Target: toxin YoeB from Balneolaceae

Target sequence: MALNVLWTQSAQTDRIRLYRFWNKKTGDKDYSRTIHQLIEDKLFQTRLFPDCGLETERKDVRYHLIEKQYKLFYSVRNESIIILRLSGTWND

Starting minibinder sequence: SNKKIRKTAFSYLNNEDRDILLELVDEHKDKIEEAEKRFKKNKKLRKQLIKAVSDGDDKKIDELVEQALEELGLKEIFKGKKNPAKALIILMLV

All structures and binding effects described here are computational predictions, with no experimental measurements behind them.

## Variant 1: L13W

The binder's Leu13 sits in a loop and rests against the target's Phe44. With tryptophan in its place, the variant is predicted to bind more weakly than its parent, the starting design. No reliable binding pose emerges, so it is only an inference that the indole is too bulky here.

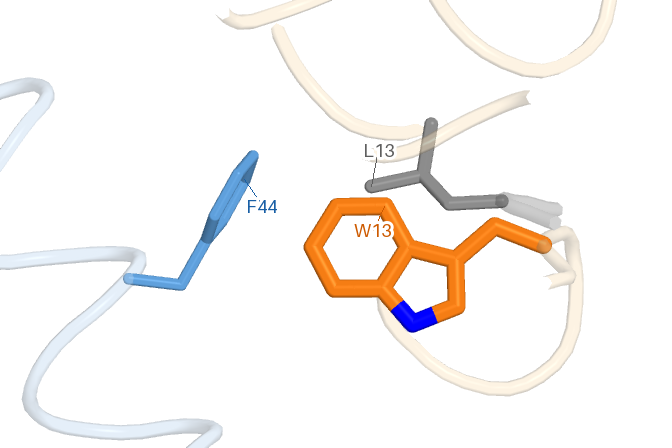
L13W beside the target's Phe44, with the old side chain in gray, the new one in orange and the target residue in blue. Throughout, dashed lines are the polar contacts of just the one model drawn; a bond that most other predictions lack is treated as absent in the text.

## Variant 2: L13K + R18D

These mutations replace two binder residues that touch the target's Phe44: Leu13 and, in helix 2, Arg18, which also forms a salt bridge with the target's Asp41. Predicted affinity falls, and the starting design remains the parent.

The variant cannot be placed on the target with confidence. Lysine puts a charge where a hydrophobic contact was, and aspartate could repel Asp41, so either mutation may be responsible.

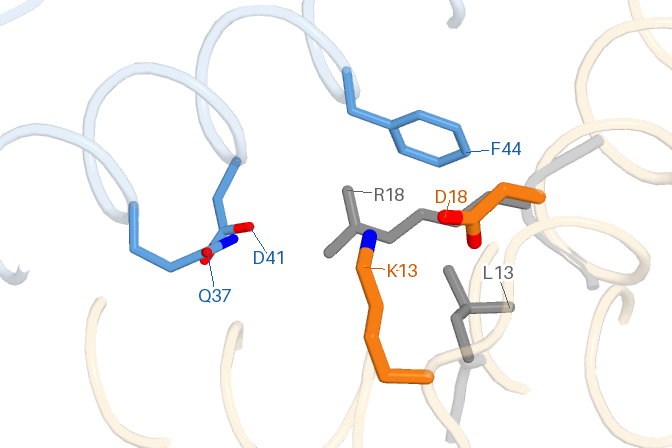
L13K + R18D with the target's Gln37, Asp41 and Phe44.

## Variant 3: R6T + R38K

Arg6, in binder helix 1, hydrogen-bonds to the target's Gln45 and lies against its Lys42, another positive residue. The binder's Arg38, in helix 3, makes no lasting target contact. The pair comes out ahead in the prediction and becomes the parent.

Thr6 only grazes Gln45, and Lys38 has no steady contact either. Relief of repulsion from Lys42 plausibly outweighs the lost hydrogen bond, although neither mutation is tested alone.

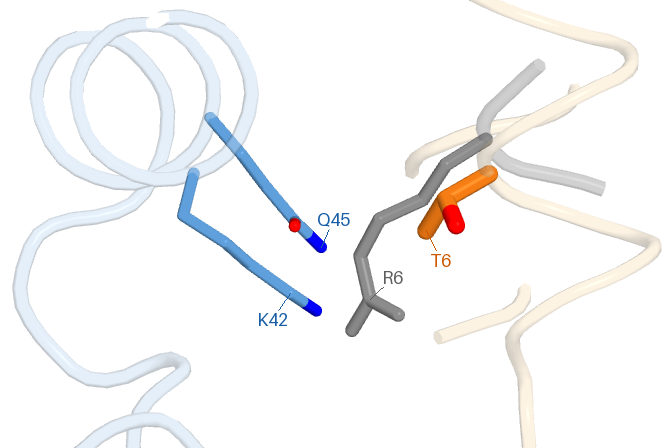
R6T with the target's Lys42 and Gln45.

## Variant 4: K3R

Lys3 in binder helix 1 forms a salt bridge with the target's Glu67. Exchanging it for arginine leaves predicted affinity about the same, and the parent keeps lysine. Arg3 makes the same bridge, which suggests that the positive charge matters more than the group carrying it.

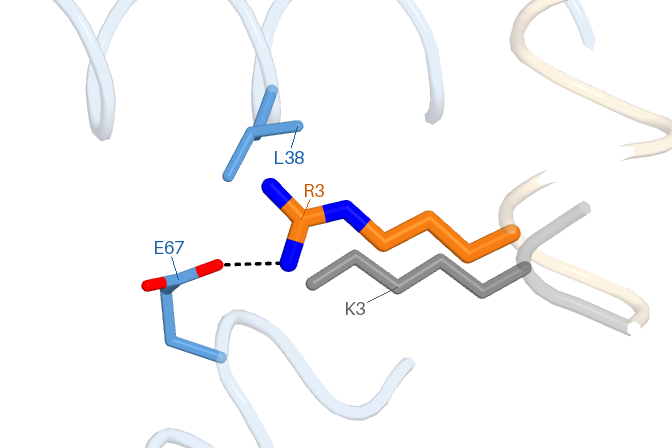
K3R with the target's Leu38 and Glu67.

## Variant 5: E33K + E36H

Two glutamates in binder helix 3 change together. Glu33 has no steady partner on the target, while Glu36 lies against the target's Phe49. This variant is predicted to bind far more tightly, and both mutations are carried forward.

Lys33 gains a salt bridge to the target's Asp51, and His36 keeps the Phe49 contact. Elsewhere, binder Arg18 loses its bridge to target Asp41. Glu36 lies near Asp51 in the starting design, so the likely benefit is a better charge match, with two acids removed and a positive partner added. How the gain divides between the mutations is unknown.

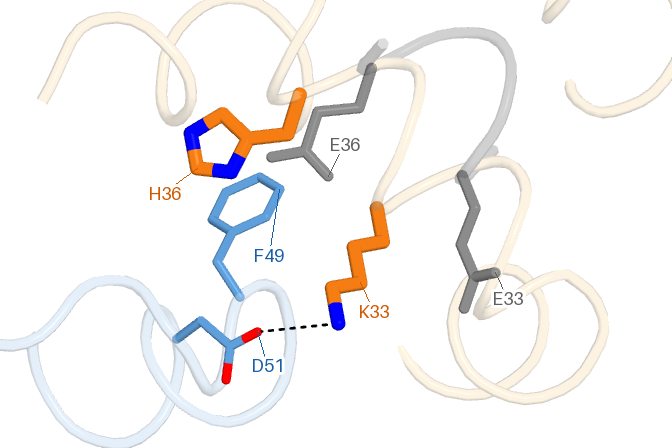
E33K + E36H with the target's Phe49 and Asp51.

## Variant 6: F10M

Phe10, in binder helix 1, contacts the target's Asp41 and Phe44. Methionine here outperforms the parent in silico and is adopted.

Met10 touches the same two residues, and the binder's Leu91 now reaches Phe44 as well. A slimmer, flexible side chain may let its neighbours settle more closely around the target's ring.

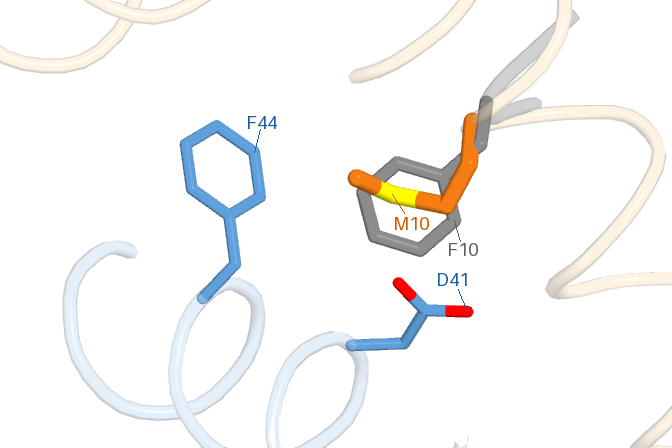
F10M with the target's Asp41 and Phe44.

## Variant 7: K33R + M92F

In the parent, Lys33 pairs with the target's Asp51, and Met92 in helix 7 leans on the target's Phe49. Together these mutations are expected to hurt, and neither is kept.

Arg33 makes no lasting target contact. Phe92 still meets Phe49, and binder Leu22 gains target Leu48, but binder Leu91 loses both its Phe44 contact and its backbone hydrogen bond to target Gln45. The missing salt bridge, a shift caused by the rigid ring, or both could explain the decline.

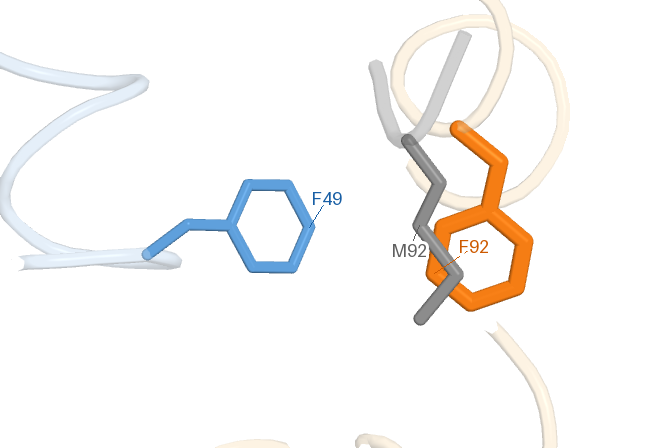
M92F with the target's Phe49.

## Variant 8: R18W + M92V

The binder's Arg18 rests on the target's Phe44, and its Met92 on the target's Phe49. With tryptophan and valine substituted, predicted affinity falls sharply, so the parent stands.

The modelled complex is too uncertain for contacts to be read. Tryptophan may crowd Phe44, while valine is shorter than methionine and less suited to a helix.

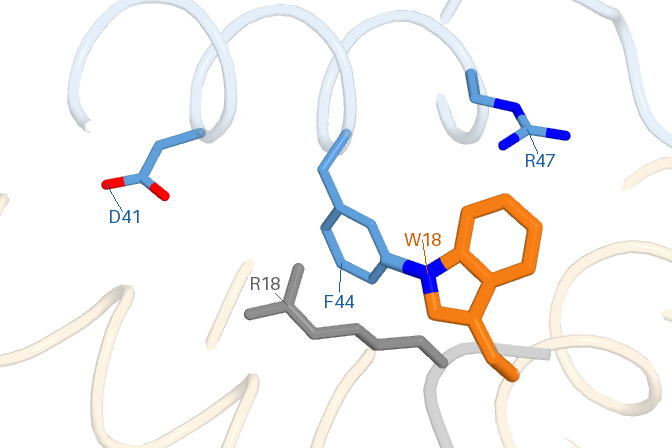
R18W with the target's Asp41, Phe44 and Arg47.

## Variant 9: R18A + L22R

Both positions lie in binder helix 2 and touch the target's Phe44, and Leu22 also contacts the target's Arg47. The variant comes out far behind in the prediction and is dropped.

It has no dependable pose. Alanine probably gives up the packing supplied by Arg18, and Arg22 would bring a positive charge near Arg47, but these effects are not separated.

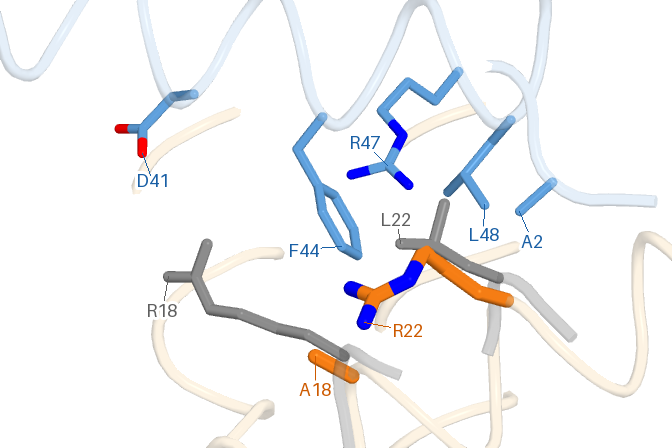
R18A + L22R with the target's Ala2, Asp41, Phe44, Arg47 and Leu48.

## Variant 10: T6N + M10L

In helix 1 of the parent, Thr6 now lies against the target's Asp41, and Met10 against both Asp41 and Phe44. The double mutant is predicted to bind much more weakly, leaving the parent in place.

Asn6 merely brushes the target's Gln45, while Leu10 keeps both of methionine's partners. These modest contact changes do not explain so large a drop.

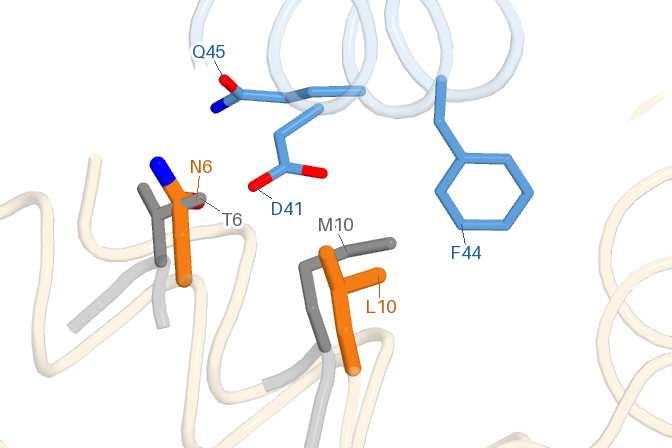
T6N + M10L with the target's Asp41, Phe44 and Gln45.

## Variant 11: T6V + L21R

The binder's Thr6 touches the target's Asp41, and Leu21 in binder helix 2 spans the target's Phe44 and Leu48. This combination underperforms in silico by a wide margin and is not kept.

No trustworthy pose is found. Since valine is close to threonine in size, the likelier cause is arginine's charge against two hydrophobic residues, though T6V may contribute.

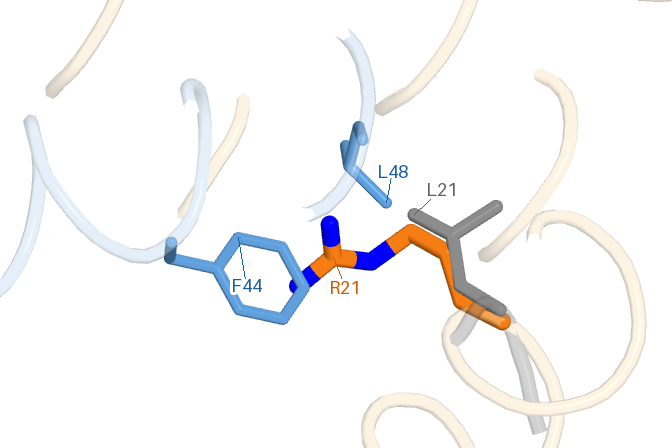
L21R with the target's Phe44 and Leu48, shown with the variant laid onto the parent's pose.

## Variant 12: M10D + V94A

The binder's Met10 contacts the target's Asp41 and Phe44, while its C-terminal Val94 only skims the target's Gln45. Predicted affinity falls with these mutations, and the parent is retained.

Asp10 loses the packing and puts a negative charge near Asp41, a plausible source of the penalty. Ala94 stays at the fringe of Gln45. That target residue gains a hydrogen bond from binder Thr6, and binder Leu91 trades its backbone hydrogen bond to it for a packing contact.

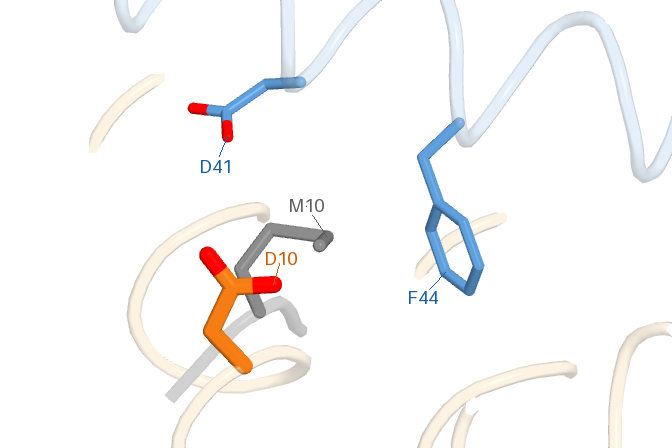
M10D with the target's Asp41 and Phe44.

## Variant 13: L22F

Leu22 in binder helix 2 lies against the target's Phe44 and Arg47. Phenylalanine at this position is expected to hurt, so leucine stays.

Phe22 keeps both contacts and adds the target's Ala2 and Leu48, and binder Leu91 also reaches Leu48. However, binder Met10 loses target Asp41, and Leu91 loses its backbone hydrogen bond to target Gln45. The larger ring may gain its contacts at the expense of the fit elsewhere.

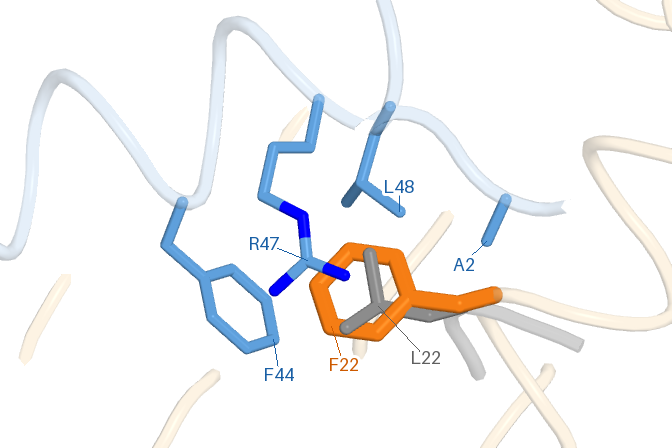
L22F with the target's Ala2, Phe44, Arg47 and Leu48.

## Variant 14: V94N

Val94, at the binder's C-terminus, makes only glancing contact with the target's Gln45. The asparagine variant comes out roughly level in the prediction and is not adopted.

Asn94 and binder Thr6 both hydrogen-bond to Gln45. Meanwhile, binder Leu91 swaps its backbone hydrogen bond to Gln45 for packing, and binder Met10 loses target Asp41. The gains and losses appear to cancel.

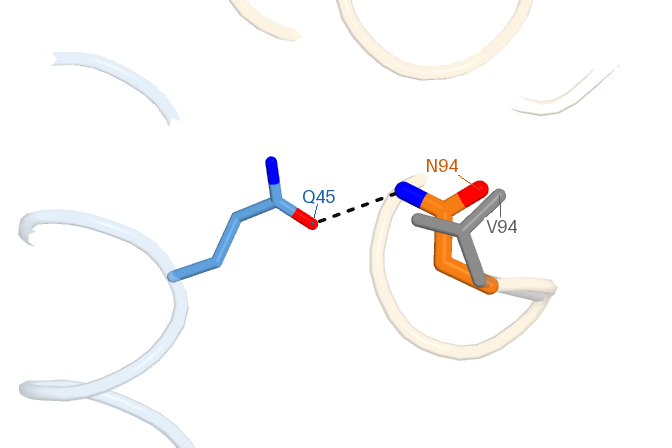
V94N with the target's Gln45.

## Variant 15: K3H + L13F

The binder's Lys3 bridges to the target's Glu67, and its loop residue Leu13 touches the target's Phe44. This variant underperforms the parent in silico and is set aside.

His3 replaces the salt bridge with a hydrogen bond to Glu67 and contacts the target's Leu38, while Phe13 stays on Phe44. Histidine is mostly neutral, which may weaken the attraction. A poor fit for aromatics at position 13 would also agree with L13W.

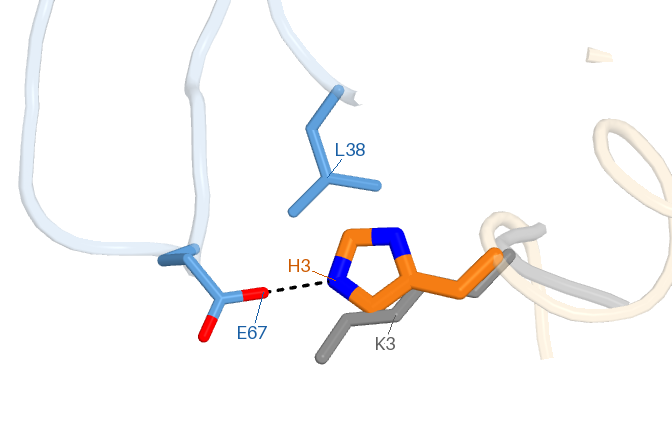
K3H with the target's Leu38 and Glu67.

## Variant 16: R18P + L91F

Arg18 in binder helix 2 and Leu91 in helix 7 both touch the target's Phe44, and the Leu91 backbone hydrogen-bonds to the target's Gln45. The variant is predicted to bind more weakly, and the parent is unchanged.

Pro18 still meets Phe44. Phe91 lies against the target's Phe44, Gln45 and Leu48, but without the hydrogen bond. That loss may matter, or proline may disturb helix 2.

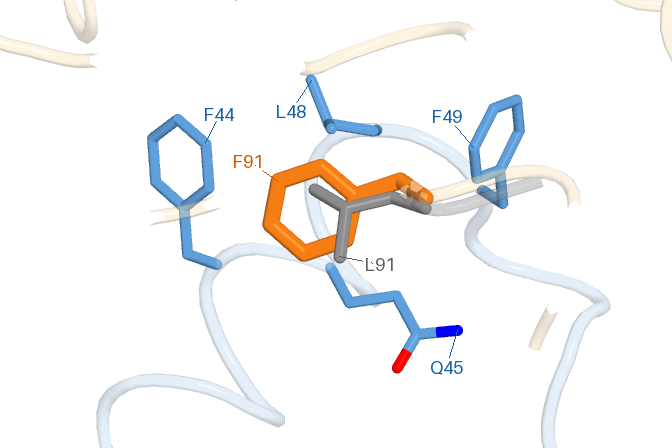
L91F with the target's Phe44, Gln45, Leu48 and Phe49.

## Variant 17: L21I + V25I

Leu21 and Val25, a turn apart in binder helix 2, both contact the target's Leu48, and Leu21 also reaches the target's Phe44. With isoleucine at both positions, predicted affinity falls steeply, and neither mutation is kept.

Both isoleucines touch Leu48, and binder Leu22 gains target Ala2. However, binder positions 21 and 91 lose Phe44, and binder Lys33 loses its bridge to target Asp51. Altered branching and an extra carbon seem enough, in combination, to shift the interface.

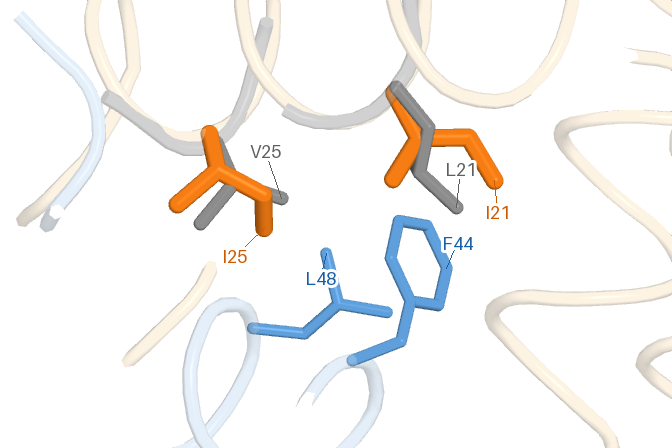
L21I + V25I with the target's Phe44 and Leu48.

## The best design

The best design is variant 6, which carries R6T + F10M + E33K + E36H + R38K. It is predicted to bind far more tightly than the starting design, and its interface is modelled with confidence.

Final sequence: SNKKITKTAMSYLNNEDRDILLELVDEHKDKIKEAHKKFKKNKKLRKQLIKAVSDGDDKKIDELVEQALEELGLKEIFKGKKNPAKALIILMLV

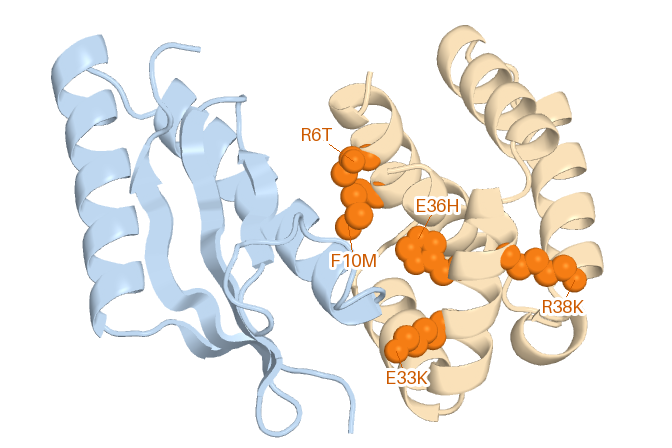
The whole final complex, with the target in pale blue, the binder in pale orange and the side chains that differ from the start as orange spheres.

## What this target wants from a binder

The predictions favor a closely fitted, largely aliphatic surface over the target's Phe44, Leu48 and Phe49. The binder's Met10, Leu13, Arg18, Leu21, Leu22 and Leu91 surround Phe44, its Leu21 and Val25 cover Leu48, and its His36, Leu88 and Met92 meet Phe49. Single mutations support methionine over phenylalanine at position 10, leucine over tryptophan at 13, and leucine over phenylalanine at 22.

Around this core, the predictions favor complementary charge: lysine or arginine at binder position 3 for target Glu67, and lysine at 33 for target Asp51. They also favor histidine over glutamate at 36 and small, neutral threonine over arginine at 6, although the evidence for positions 6, 33 and 36 comes from paired mutations. The final model includes hydrogen bonds from the binder's Leu91 backbone to target Gln45 and from its Asp26, never mutated here, to the backbone of target Met1.

The computed results argue against new charges at binder positions 10, 13, 21 and 22, again on paired evidence, and against larger aromatics in the core. Even conservative changes at 21 and 25 deserve caution. Added contacts alone are a poor guide, since neither the broader reach of Phe22 nor the hydrogen bond from Asn94 raises predicted affinity.